Side-chain swaps in a minibinder against an Actinosynnema anti-anti-sigma factor

The starting design was a helical minibinder of 79 residues that lay against an anti-anti-sigma factor from Actinosynnema, using its first, second and fourth helices. All structures and outcomes here were computed, with each design scored at its predicted interface, and none was measured.

Target: MRHHGRTPVVHVAGEVDLVSAPVLRGALDLALEHRPPVLVLDLREVRLLAVAGLAALTGACLRAGELTRLRVVATHHAVLRPLRVTALDRLVEVRPCLGEALAPF

Starting design: RRSRLARWLDFDGRRAIDIIEEAVEDFFNEGLDLDESRRAADRRLRAAVPDLSDDQLELLLELFSENFESYRRRRRRAR

In silico complex, binder last:
Amino acid sequence: MRHHGRTPVVHVAGEVDLVSAPVLRGALDLALEHRPPVLVLDLREVRLLAVAGLAALTGACLRAGELTRLRVVATHHAVLRPLRVTALDRLVEVRPCLGEALAPF
Amino acid sequence: RRSRLARWLDFDGRRAIDIIEEAVEDFFNEGLDLDESRRAADRRLRAAVPDLSDDQLELLLELFSENFESYRRRRRRAR
């Protein structure tokens, strides 16, 4: 596997809510299995991020600990507002594009 | 020195997420309408996170309302 191919990217689209959040949690668990230094969660195609999705993200942060940095790609209010209101944007690194999320810094 | 995660777990944000998640399901199952549910969520948030400013509380109640309506749509339109 190439070096940049070792940074897992979880792509999400649509609504992240009670019904779909377990799928997101499973994808995050799988991506964290190999303990990558960075995990990127691409939320640019998400139309709604409900608290069930925020809870899934929080669980991923707990499992990642200090070993894996979670970076979130988001540009629109459907994702940014829930992250800001809950201060989860202080826990994950929010980036405006995938290129910045994959940058070494 | 504490990790970013440990510091966030001490913040009211995690508590607010948990409260809203439980409240949406509870109040839907109790058959409350949106206005009743929002007032009940207000009480829970104030009791559990007393240091919230009025502005922060209003933002959390808007988040609750959006989540309550989304939950209602999902439970009514399971297709």

The binder's Trp8, Ile17 and Leu63 covered a largely nonpolar surface that included the target's Val51, Leu54, Thr58, Pro82 and Leu91. Binder Glu66 and Arg74 formed salt bridges with target Arg81 and Asp17, respectively. Each trial altered the best design so far, called the template.

Trial 1 combined S3H, W8I, E21V and N67W and was predicted to be very harmful. No reliable pose emerged. In the first helix, Trp8 had lain against target Thr58, Ala87, Leu88 and Leu91 and hydrogen-bonded to the backbone of Thr86 and Ala87. Isoleucine lacks that reach and a side-chain donor, although any of the four swaps could have been responsible.

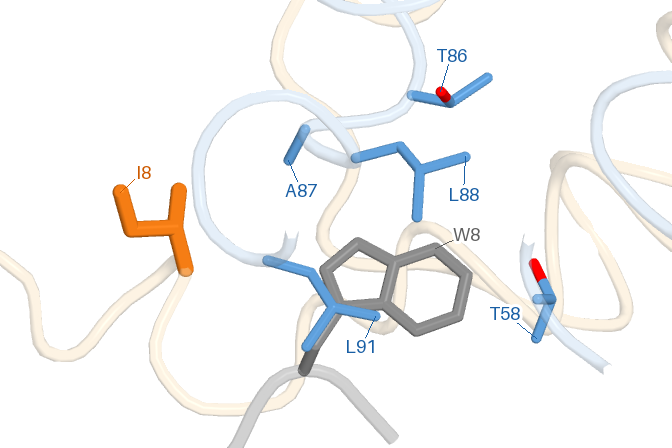
W8I, laid onto the earlier pose, near target Thr58, Ala87 and Leu91, with the old side chain gray, the new one orange and target residues blue. Each close-up shows one of several predicted models, with close polar atoms joined by dashes; some don't hold up in repeat predictions, and the text doesn't count them.

Trial 2, L60M with R74Y in the fourth helix, was expected to reduce affinity sharply. Leu60 had touched target Val85, while Arg74 had paired with target Asp17 and rested on Val19. Tyrosine cannot keep that salt bridge, which may explain why the complex became uncertain.

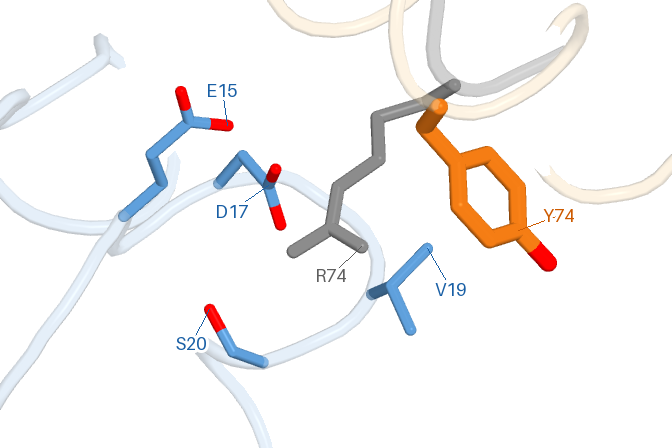
R74Y beside target Asp17 and Val19.

In trial 3, R4I and I17V gave a far inferior design by the score, with no dependable placement. Arg4 had contacted target Arg90 and Leu91, and Ile17, in the second helix, had sat among target Leu54, Ala55 and Thr86. Valine is one carbon smaller and may have underfilled that site.

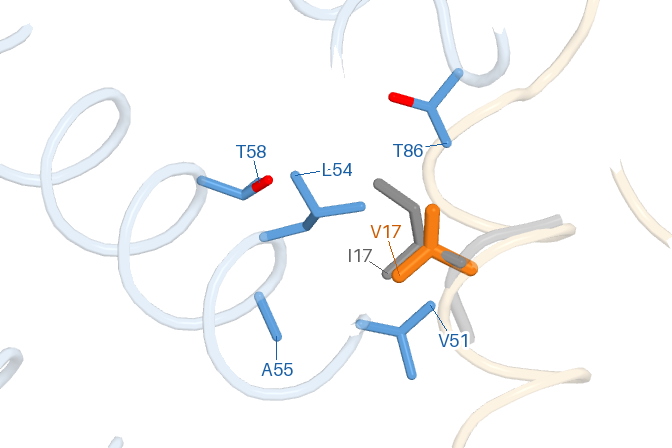
I17V, laid onto the earlier pose, among target Leu54, Ala55 and Thr86.

Trial 4 introduced L9A and N67S, which were expected to enhance affinity. Ala9 gave up the leucine's contact with target Leu62. Ser67 kept the asparagine's hydrogen bond to the backbone of target Val51 and still touched that residue, though no longer Ala50. The shorter side chain may have let the fourth helix settle differently, since binder Leu63 moved onto target Leu54 and binder Ser70 gained a hydrogen bond to target Asp17. Both swaps entered the template.

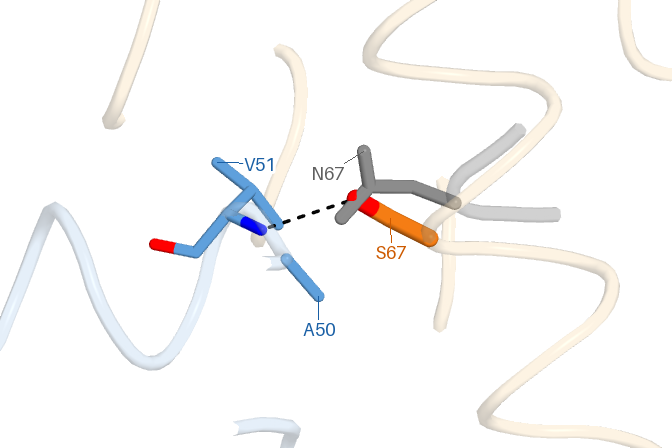
N67S next to target Ala50 and Val51.

The G13F and Y71A variant of trial 5 was expected to be a much weaker binder and could not be placed reliably. Gly13 had only grazed target Thr86, perhaps leaving too little room for a ring, and alanine removed the ring with which Tyr71 had covered target Leu18.

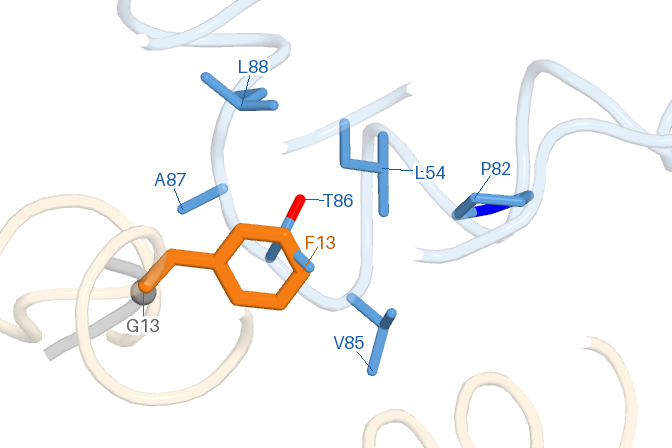
G13F, laid onto the earlier pose, near target Val85, Thr86 and Ala87.

Trial 6 tested F11W and E66W and was predicted to be harmful. Residue 11 kept target Ala87 but exchanged Arg90 for Thr86. Residue 66 left target Leu48 to touch Pro82 and hydrogen-bond to the backbone of Leu49. The tryptophans found new partners, so the contacts alone do not explain the decline.

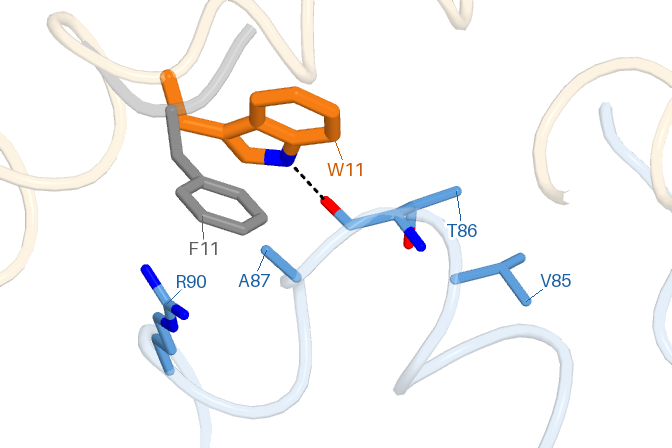
F11W near target Thr86, Ala87 and Arg90.

With I17L and S67W, trial 7 was far inferior by the score and yielded no trustworthy pose. Ile17 had fitted among target Val51, Leu54, Ala55, Thr86 and Leu88, where leucine's different branching may fit poorly. Tryptophan probably also crowded the spot where Ser67 met the target backbone.

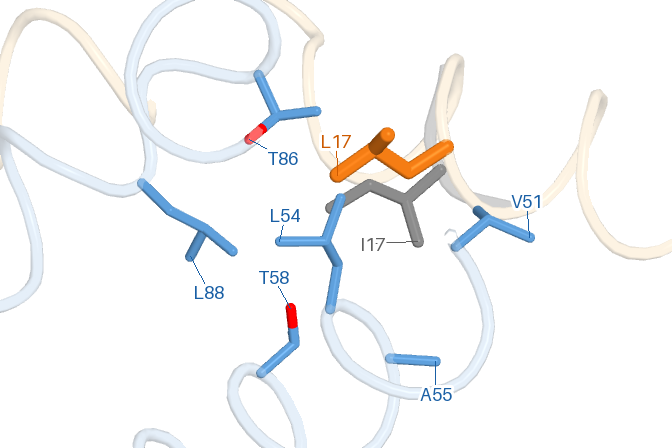
I17L, laid onto the earlier pose, among target Val51, Leu54, Ala55 and Leu88.

Trial 8, E66I with R73V, was predicted to be harmless but offered no gain, so the template stayed. Ile66 touched target Leu48 as the glutamate had, and Val73 lost the arginine's salt bridge to target Glu15. Neither binder charge appeared essential in this setting.

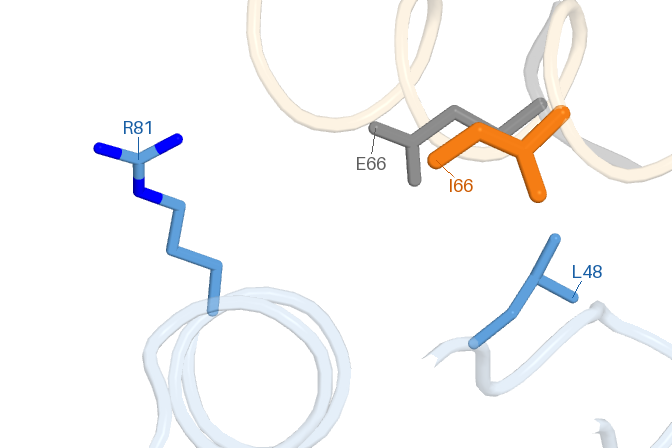
E66I near target Leu48 and Arg81.

In trial 9, E21P and L59M were expected to reduce affinity greatly, and the binder's position was unresolved. Glu21 had rested on target Val51 and Leu59 on target Val85. Proline lacks the backbone hydrogen that a helix uses and may have distorted the second helix.

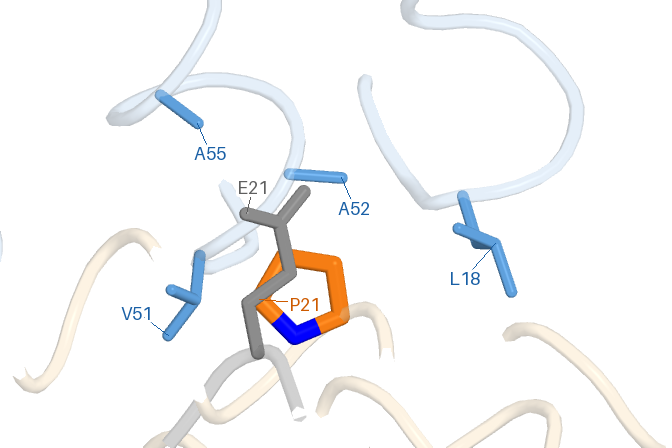
E21P near target Val51 and Ala52.

Trial 10 paired E21L with L60H and was expected to give a stronger binder. Whereas Glu21 had touched only target Val51, Leu21 also reached Leu18 and Ala52, plausibly because a nonpolar side chain suits that patch better than a carboxylate. His60 retained the contact with target Val85. The two swaps were not tested separately, and both were carried forward.

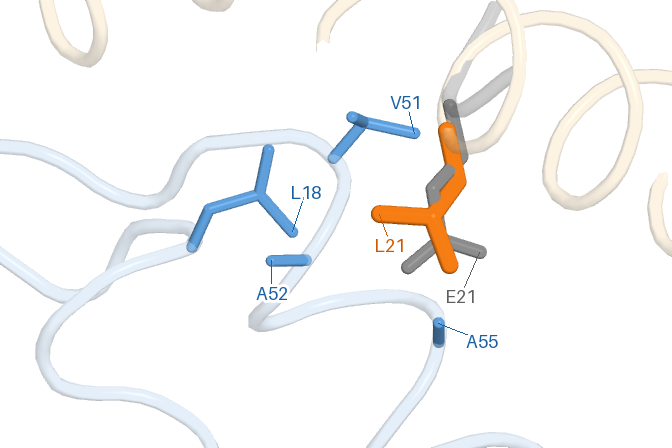
E21L beside target Leu18, Val51 and Ala52.

S67F and R74Y, in trial 11, were predicted to be very harmful and left the pose in doubt. Phenylalanine cannot make Ser67's hydrogen bond to target Val51, and tyrosine again removed the charge facing target Asp17. Both changes resembled earlier unfavorable ones, though neither was isolated.

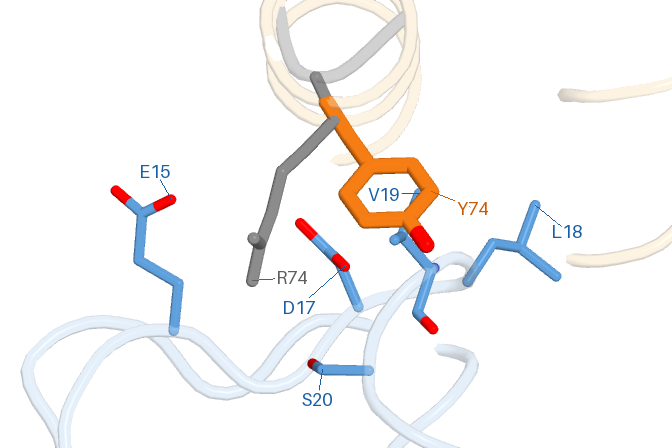
R74Y, laid onto the earlier pose, near target Glu15, Asp17 and Val19.

Trial 12 made L59F and E66Y, and the result was far inferior by the score, without a credible pose. Leu59 had lain on target Val85, and binder Glu66 had by now resumed its salt bridge with target Arg81. Because isoleucine had been tolerated at 66, ring bulk at either site may have mattered more than lost charge.

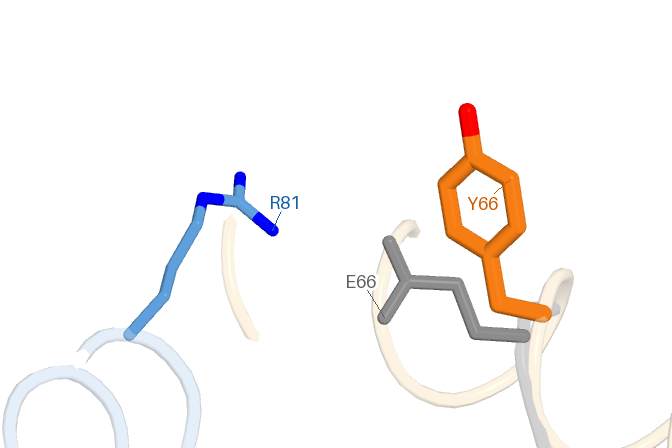
E66Y, laid onto the earlier pose, beside target Arg81.

The L5W and I17H variant of trial 13 was expected to bind much more weakly, and its placement was uncertain. Leu5 had only brushed target Gly65. Histidine put a polar ring into Ile17's mostly nonpolar site by target Val51, Leu54 and Ala55, a likely mismatch.

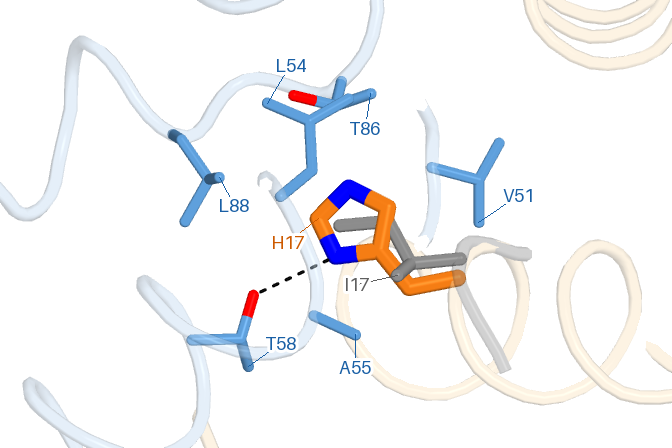
I17H among target Val51, Leu54, Ala55 and Thr86.

Trial 14, D10V with Y71H, was about level by the score and was not adopted. Residue 10 made no lasting contact in either form. His71 kept the tyrosine's contact with target Leu18 but not with Val19, suggesting that a smaller ring sufficed.

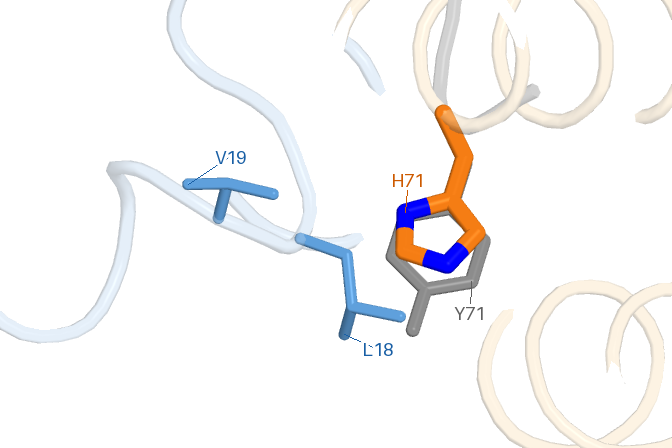
Y71H next to target Leu18 and Val19.

In trial 15, E66L and R73Y were expected to reduce affinity severely, and no convincing complex formed. The swaps removed salt bridges to target Arg81 and Glu15. Both charges had been dispensable in trial 8, so the new side-chain shapes or the changed template may account for the difference.

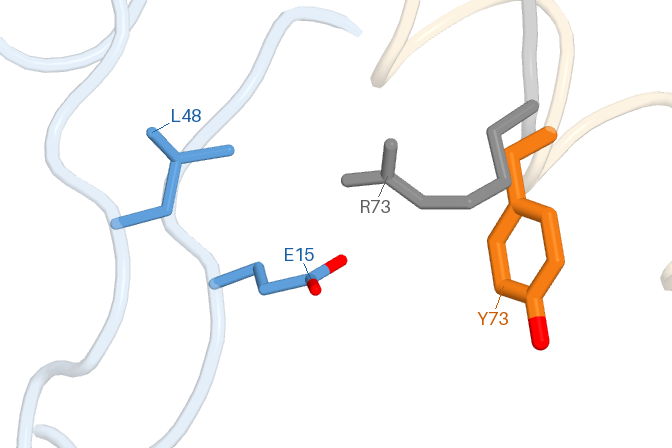
R73Y near target Glu15 and Leu48.

Trial 16 combined D10V, D35P, S70A and Y71H and was predicted to be helpful. Val10 and the third helix's Pro35 had no steady target partners, and His71 stayed on target Leu18. Ala70 gave up the serine's hydrogen bond to target Asp17, while binder Arg77 gained a salt bridge to target Glu15. Since D10V and Y71H together had been neutral, the gain probably involved D35P, S70A or both. All four swaps joined the template.

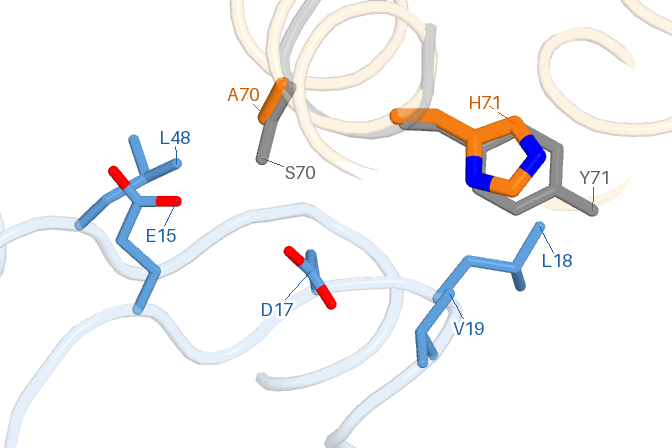
Y71H and S70A near target Glu15, Asp17, Leu18 and Leu48.

With R1K and L21F, trial 17 was expected to give a far weaker binder. Residue 1 stayed clear of the target. Phe21 added target Leu18 and Ala55 to the Val51 and Ala52 that leucine had touched, while binder Leu63 shifted from target Leu54 to Pro82 and Val85. The larger ring may have displaced the helices, but the contacts do not clearly explain so large a loss.

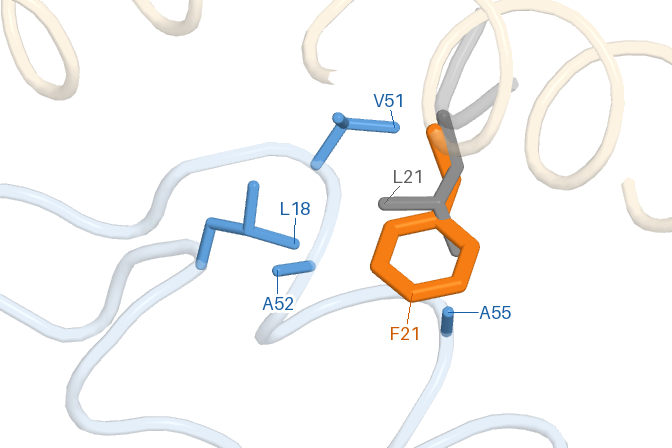
L21F among target Leu18, Val51, Ala52 and Ala55.

The best design overall came from trial 16 and carried L9A, D10V, E21L, D35P, L60H, N67S, S70A and Y71H. It was far superior to the start by the score, and its interface was predicted with confidence.

Final design: RRSRLARWAVFDGRRAIDIILEAVEDFFNEGLDLPESRRAADRRLRAAVPDLSDDQLELHLELFSESFEAHRRRRRRAR

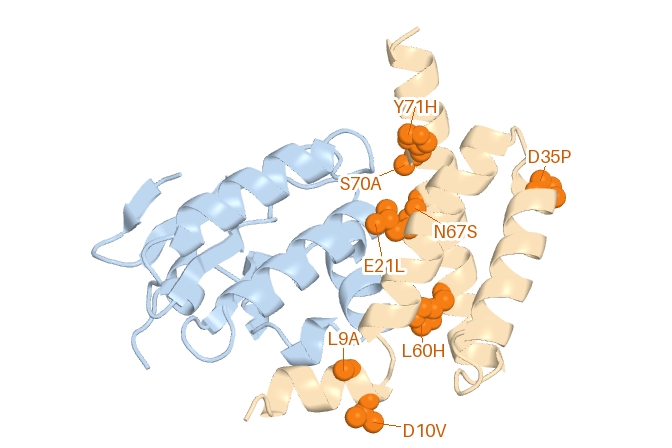
The whole final complex, with the target pale blue, the binder pale orange and side chains that differ from the start as orange spheres.

The predictions favor a binder that covers the target's nonpolar surface with closely fitting side chains, although the grouped swaps make each assignment an inference. On the binder, that means isoleucine at 17 against target Leu54 and Ala55, leucine at 21 against Val51 and Ala52, tryptophan at 8 against Thr58 and Leu91, and leucines at 59 and 63 against Val85 and Leu54. Position 67 appears to need a small hydrogen-bond donor for the backbone of target Val51, and position 71 a ring over target Leu18. At the edges, binder Arg74 and Arg77 complement target Asp17 and Glu15, and binder Glu62 and Glu66 complement target Arg81. The predictions argue against aromatic rings at binder positions 13, 21, 59, 66 and 67, proline at 21, and replacing Ile17 or Arg74. Added contacts alone did not ensure a better predicted design.